Editing a minibinder against a cyanobacterial acyl carrier protein

The starting design is a 77-residue minibinder that lays its second and third helices against the target, an acyl carrier protein from Cyanophyceae. All structures and binding effects described here are computed, and none has been measured.

Target sequence: MNKEQIFQIIKKYTYEIAPELEEVPISPTDSLKNLGIDSVNRAEIIMMVMEELSLNIPRIELAGSKNIGELADIFAFKLEAINSQS

Starting design: SYREEIEDIIEKLEELKEGSTDSPTKTIIQKLIKEAEEILEFADEHPDDDDKEDKEKIQKGIDEFYDILEDLKKRMQ

The predicted pose of the binder on its target:
């Protein structure tokens, strides 16, 4: 699964959790915070993405991401790391 | 200390869970408690080393949990 596919999954759950954003285009340079999503909803989006990907990334490793694109990069990296170890 | 802050966060999350009347909110809080415990384990593995990146990550995680506590309280009012 590549970065673009992961980005689309993040967008899907973002729109599901924050349906008021339906008309707002979301790009990799946006951050969930800057889109006006509160901290509880942001955590929920991350949890839903991790569940779909069957990943369990410690929150501390996500804390460094500046935007959704970097968030997708972290998810893509972790999926590749798991595949390499198997 | 980071340990004291994370333990305070967990205690407050447990209090909010007990005060919650709906199952989806309780489920989210329970997952957040598990995530806070994971940060605690990370901090215990890296006590007082000179790695500024680790300290910054721990502090960012703590700050985010305090934001979450504030937003949870607003939702439950």
């Amino acid at each position: 699964m590549n970065k673009e596919q992961i980005f689309q999954i993040i967008k899907k759950y973002t729109y599901e959790i924050a349906p008021e954003l339906e008309e707002v285009p979301i790009s990799p340079t946006d951050s969930l915070k800057n889109l006006g999503i509160d901290s509880v909803n942001r955590a929920e989006i991350i949890m839903m993405v991790m569940e779909e990907l069957s990943l369990n990334i410690p929150r501390i490793e996500l804390a460094g991401s500046k935007n959704i694109g970097e968030l997708a990069d972290i998810f893509a990296f972790k999926l590749e790391a798991i595949n390499s170890q198997s | 200390s980071y340990r004291e802050e994370i333990e305070d966060i967990i205690e407050k999350l447990e209090e909010l869970k007990e005060g919650s009347t709906d199952s989806p909110t309780k489920t989210i809080i329970q997952k957040l408690i598990k995530e806070a415990e994971e940060i605690l384990e990370f901090a215990d593995e890296h006590p007082d080393d000179d790695d500024k990146e680790d300290k910054e990550k721990i502090q960012k995680g703590i700050d985010e949990f305090y934001d979450i506590l504030e937003d949870l309280k607003k939702r439950m009012q």

The binder's second helix runs past the target's Glu44, Met47, Arg59 and Ile60. Its third helix also meets Arg59 and Ile60, then reaches the target's Asp38 to Asn41. Every edit is made in the binder and judged against the current lead, initially the starting design.

What comes of serine in place of Asp67, whose backbone hydrogen-bonds to the target's Ser39? The prediction is about level, and the edit is dropped. Serine keeps the bond, which needs no particular side chain. The binder's Glu64 also switches its salt bridge from the target's Arg59 to Arg42.

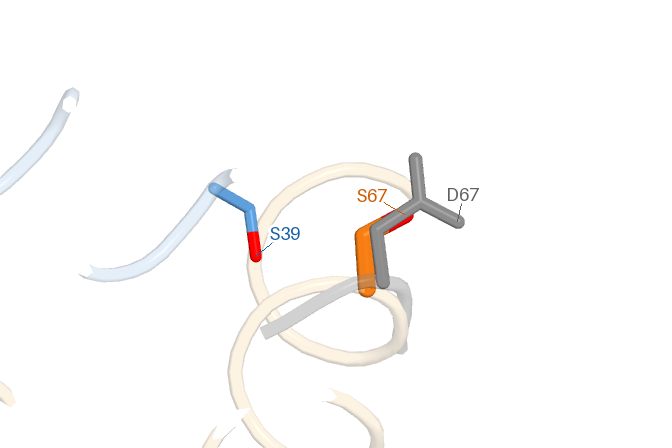
Serine in place of Asp67 near the target's Ser39, with the old side chain gray, the new one orange and target residues blue. In every panel, a dashed line is a polar contact in that particular model; a bond that most other predictions lack is treated as absent in the text.

How does histidine fare in place of Leu32, which rests against the target's Met47? It is predicted to bind worse, so leucine stays. Histidine loses Met47 and only grazes the target's Ala43. A polar ring probably suits this greasy patch less well than leucine does.

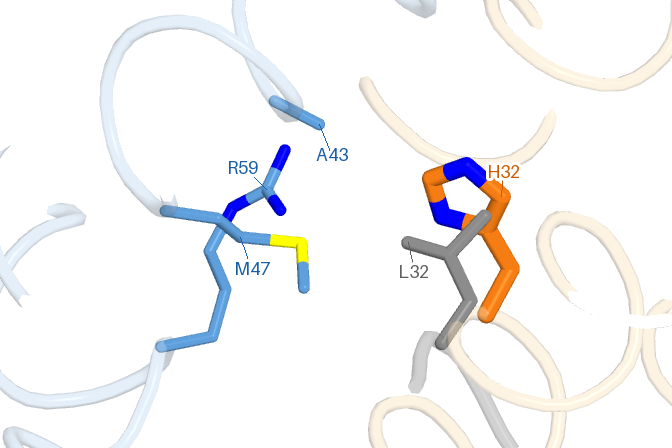
Histidine in place of Leu32, with the target's Ala43, Met47 and Arg59.

What about alanine in place of Ile28, which touches the target's Glu44, together with threonine in place of Ile68, which lies against its Ser39 and bonds to it through the backbone? The modelled interface deteriorates sharply, and both edits are discarded. The binder can no longer be placed reliably. Both remove hydrophobic bulk, a plausible cause, but their shares cannot be separated.

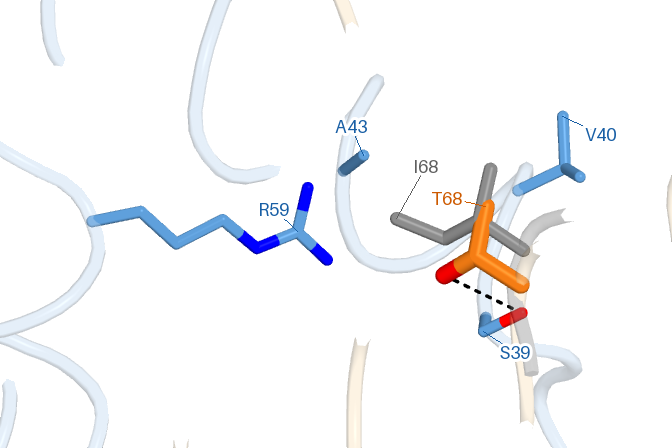
Threonine in place of Ile68, with the target's Ser39, Val40, Ala43 and Arg59.

Arg75 forms a salt bridge with the target's Asp38, touches its Val40 and hydrogen-bonds to its Asn41. What happens with phenylalanine in its place? The design is far less likely to bind, by the model, and arginine stays. No dependable arrangement emerges, probably because the ring supplies neither the charge nor the hydrogen bond.

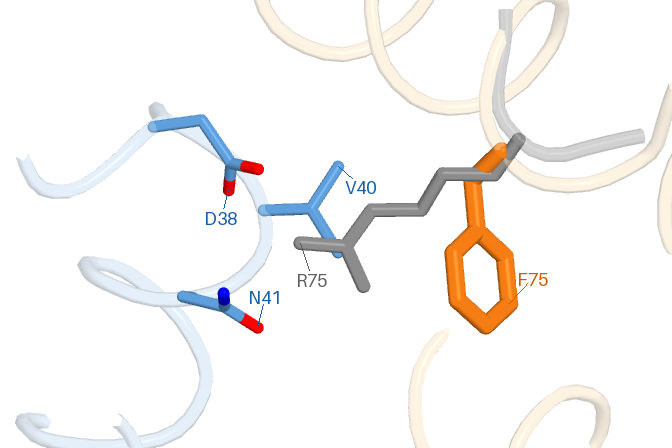
Phenylalanine in place of Arg75, with the target's Asp38, Val40 and Asn41.

What follows from phenylalanine in place of Ile39, which only brushes the target's Ile60? It comes out ahead in the prediction and becomes the current lead. The longer side chain settles against Ile60, and that hydrophobic contact may explain the gain. Meanwhile the binder's Ile58 leaves Ile60, and its Glu64 trades the target's Arg59 for Arg42.

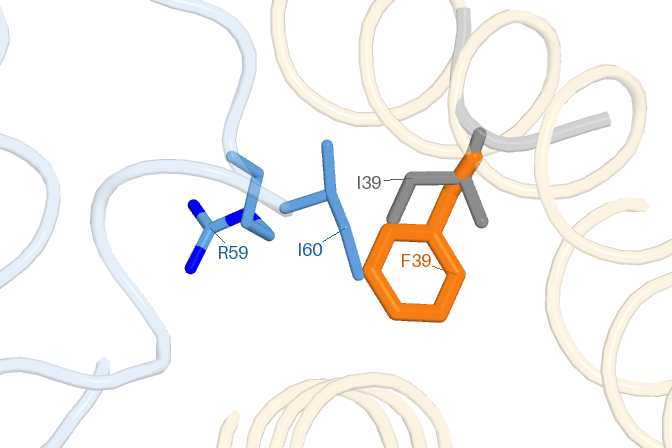
Phenylalanine in place of Ile39, with the target's Arg59 and Ile60.

How does the design respond to phenylalanine in place of Ile28, beside the target's Glu44, plus proline in place of Lys52, which has no lasting target contact? Predicted binding is much the same, and neither is kept. The ring spreads across the target's Val40, Ala43, Glu44 and Met47, while proline stays clear of the interface. Either the wider contact adds little or a proline in the third helix offsets it.

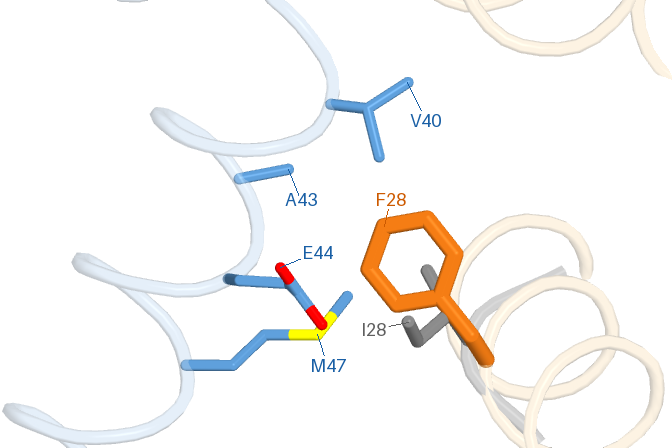
Phenylalanine in place of Ile28, with the target's Val40, Ala43, Glu44 and Met47.

Gly61, in the third helix, makes no steady contact with the target. What does valine do in its place? The modelled interface improves, making this the current lead. Valine nestles against the target's Arg59 and Ile60, although the binder's Phe39 loosens from Ile60. It probably fills space that glycine leaves empty.

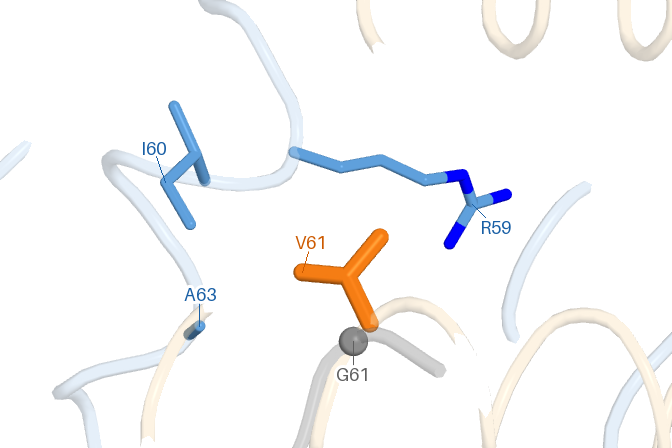
Valine in place of Gly61, with the target's Arg59, Ile60 and Ala63.

What is the effect of arginine in place of Lys60, which touches the target's Ala63 and hydrogen-bonds to its backbone? The two designs are roughly tied in the prediction, so lysine remains. Arginine keeps the bond but loses the packing, which apparently matters little.

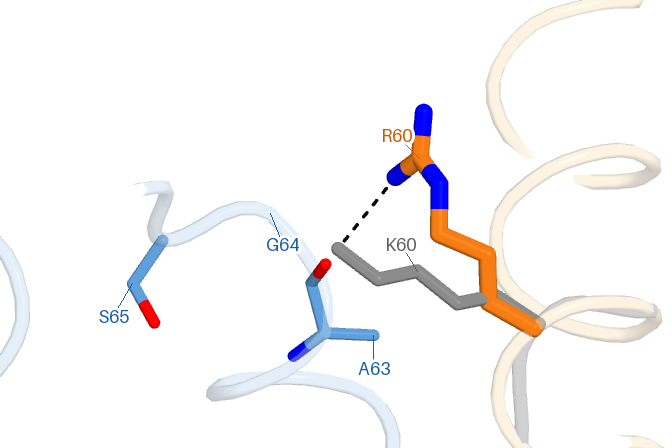
Arginine in place of Lys60, with the target's Ala63, Gly64 and Ser65.

And glutamate in place of Lys60, reversing the charge beside the target's Ala63? Predicted binding hardly moves, and the current lead stands. Glutamate leans on Ala63 and hydrogen-bonds to the backbone of the target's Gly64. The sign of the charge seems unimportant here.

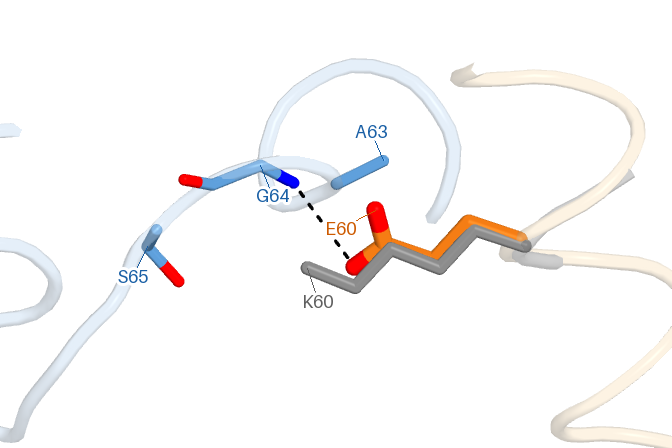
Glutamate in place of Lys60, with the target's Ala63, Gly64 and Ser65.

What happens when phenylalanine in place of Ile28, next to the target's Glu44, is paired with glutamine in place of Glu35, which lies along the target's Arg59 and salt-bridges to it? This is a better predicted binder, and both edits enter the current lead. The ring again covers the target's Val40, Ala43, Glu44 and Met47. Glutamine stays against Arg59, now with a hydrogen bond, and the binder's Arg75 loses a salt bridge to Glu44. Broader hydrophobic cover may help, but neither edit is tested alone, so the credit belongs to the pair.

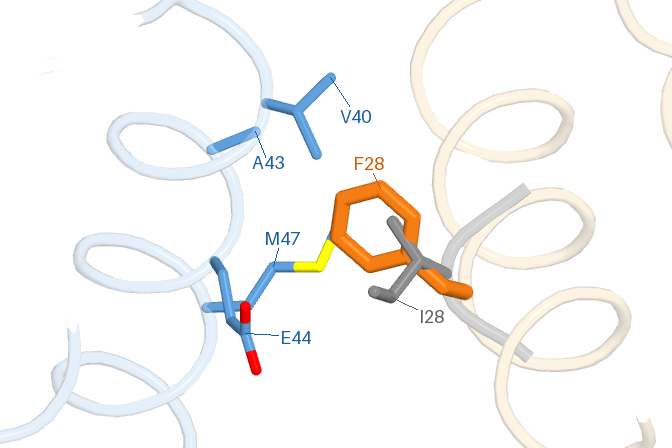
Phenylalanine in place of Ile28, with the target's Val40, Ala43, Glu44 and Met47.

Lys31 lies against the target's Met47, and Phe42 against its Ile60. How do arginine in place of Lys31 and tyrosine in place of Phe42 fare together? The modelled interface holds steady, and neither is adopted. Both contacts survive, presumably because a long chain and an aromatic ring are preserved.

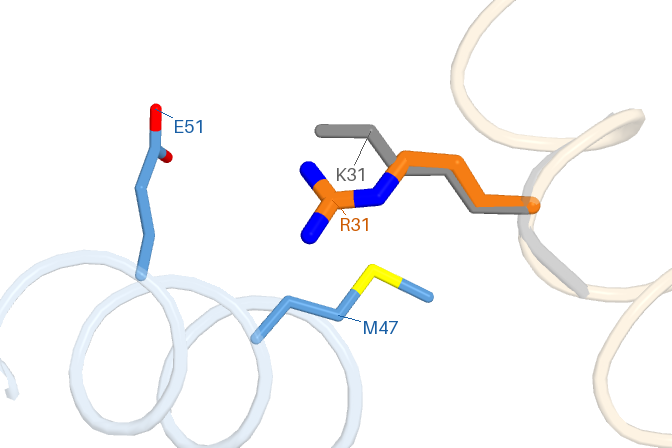
Arginine in place of Lys31, with the target's Met47 and Glu51.

On the current lead, what does glutamate do in place of Lys60, the partner of the target's Ala63? The prediction is again about even, and lysine stays. Glutamate touches Ala63 and bonds to the target's Gly64 backbone as before, while the binder's Lys57 slips off the target's Ile60. One backbone bond seems to serve as well as the other.

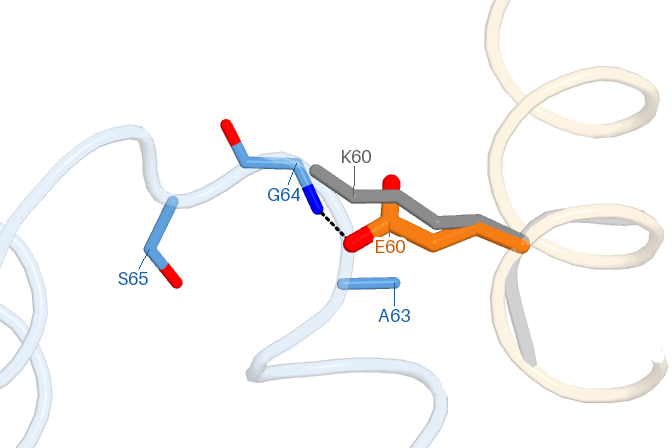
Glutamate in place of Lys60, with the target's Ala63, Gly64 and Ser65.

What about arginine alone in place of Lys31, at the target's Met47? It is predicted to bind about equally well and is not retained. Arginine keeps the Met47 contact, which suggests that the tyrosine paired with it earlier was also close to neutral.

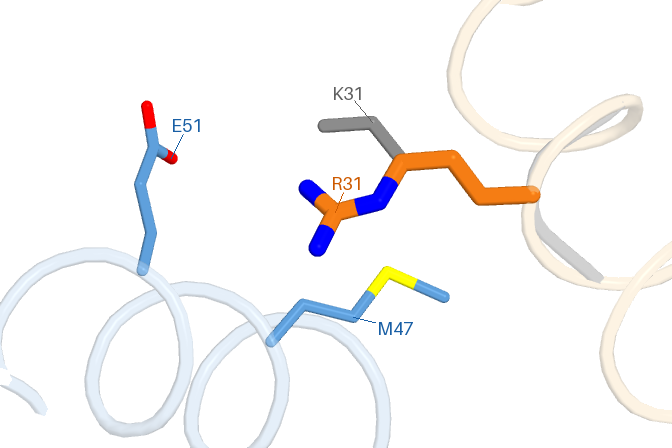
Arginine in place of Lys31, with the target's Met47 and Glu51.

Glu38 hydrogen-bonds to the target's Asn56, while Arg75 engages its Asp38, Val40 and Asn41. What results from phenylalanine in place of Glu38 with isoleucine in place of Arg75? The design comes out far behind in the prediction and is set aside. Phenylalanine meets the target's Pro58, and isoleucine keeps only Val40. The binder's Asp71 stops packing against the target's Asp38, and its Lys31 gains a salt bridge to the target's Glu51. Lost polar bonds probably explain the drop, consistent with the earlier Arg75 round, though either edit could contribute.

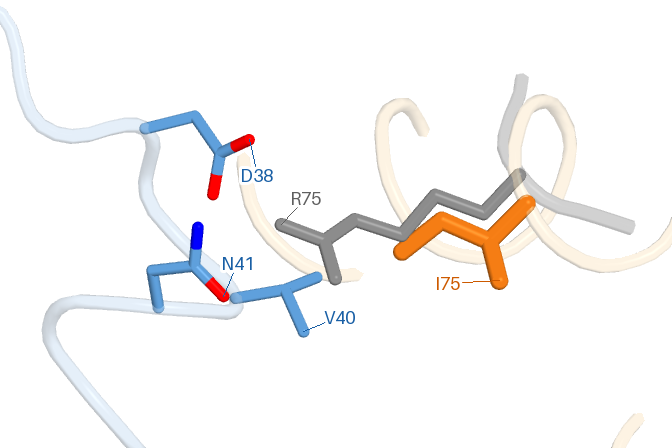
Isoleucine in place of Arg75, with the target's Asp38, Val40 and Asn41.

How does methionine in place of Glu38, bonded to the target's Asn56, combine with asparagine in place of Lys60, bonded to its Ala63? The result is a poorer predicted binder, and both are dropped. Methionine rests on the target's Asn56 and Pro58, while asparagine finds no steady partner. The binder's Phe39 and Asp71 gain contact with the target's Ile60 and Val40, respectively. Each edit gives up a hydrogen bond, and either loss might be responsible.

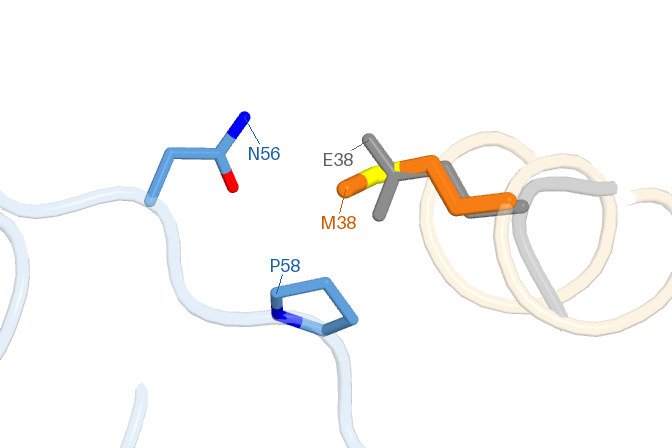
Methionine in place of Glu38, with the target's Asn56 and Pro58.

What does serine do in place of Asp49, a loop residue with no regular target contact? Predicted binding is essentially unchanged, so the current lead stands. Serine also stays away from the target, which likely explains the indifference.

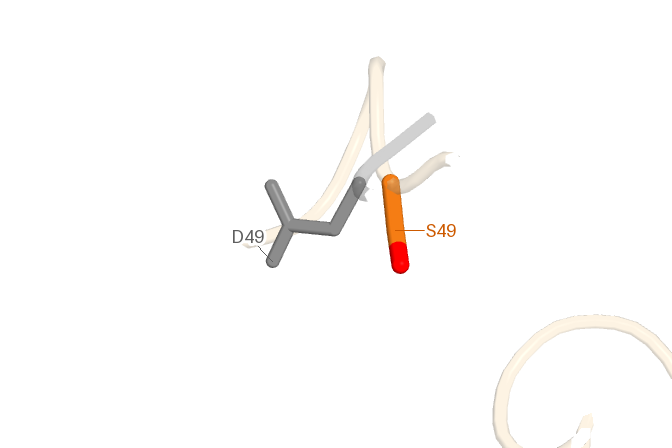
Serine in place of Asp49, with no target residue close enough to draw.

And serine in place of Asp51, in the same loop and likewise out of contact? The modelled interface neither improves nor deteriorates appreciably, and aspartate remains. Serine finds no partner, and a new hydrogen bond from the binder's Lys60 to the target's Ser65 backbone brings no evident benefit.

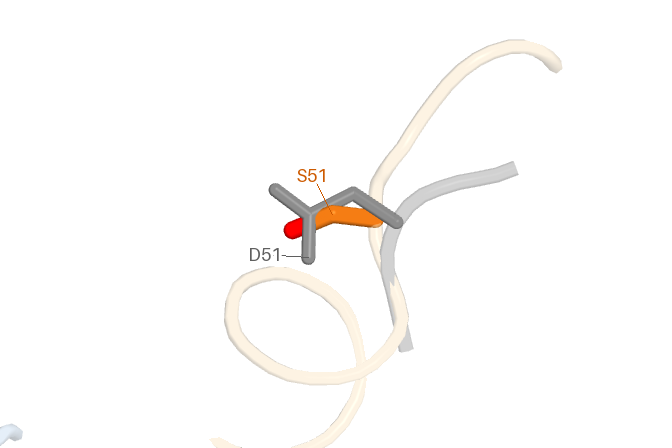
Serine in place of Asp51, with no target residue close enough to draw.

Glu38 bonds to the target's Asn56, and Phe39 now only skims its Ile60. What comes of leucine in place of Glu38 with tyrosine in place of Phe39? The design is predicted to bind much worse, and neither is kept. Leucine scarcely reaches Asn56. Tyrosine lies against the target's Pro58, Arg59 and Ile60, hydrogen-bonding to the backbone at Arg59 and Ile60, and the binder's Ile58 regains Ile60. However, the binder's Gln35 loses the target's Arg59, and its Glu64 loses the target's Arg42. Tyrosine may displace useful contacts, or the missing Asn56 bond may be the main cost.

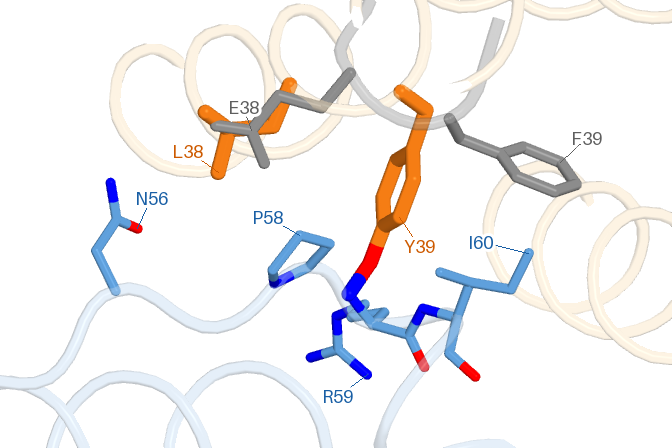
Tyrosine in place of Phe39 and leucine in place of Glu38, with the target's Asn56, Pro58, Arg59 and Ile60.

The best design overall carries Phe28, Gln35, Phe39 and Val61. It is a far better predicted binder than the start, with a confidently modelled interface.

Final design: SYREEIEDIIEKLEELKEGSTDSPTKTFIQKLIKQAEEFLEFADEHPDDDDKEDKEKIQKVIDEFYDILEDLKKRMQ

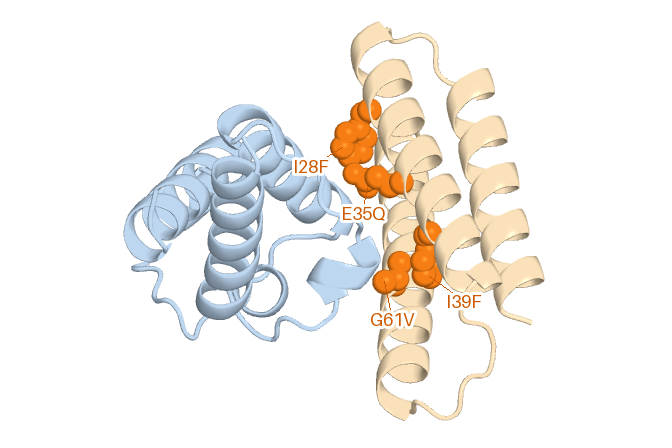
The final complex, with the target pale blue, the binder pale orange and side chains that differ from the start as orange spheres.

The predictions favor hydrophobic cover on two target patches. Binder Phe28 and Leu32, flanked by lysine or arginine at 31, cover the surface from the target's Val40 to Met47. Binder Val61, Phe65 and an aromatic ring at 42 meet the target's Arg59 and Ile60, with Phe39 nearby and Gln35 bonding to Arg59.

They also favor polar partners around those patches. Binder Arg75 holds the target's Asp38 and Asn41, beside Ile68 and Asp71 at the target's Ser39. Binder Glu38 appears worth keeping for the target's Asn56, although it is never edited alone. Binder positions 49, 51 and 67 tolerate serine, and 60 accepts a long side chain of either charge.

The predictions argue against histidine at binder position 32, shrinking 28 and 68 together, and hydrophobic replacements at 75 and probably 38. Extra contacts, like those of tyrosine at 39, offer no assurance of better predicted binding when existing polar bonds are lost.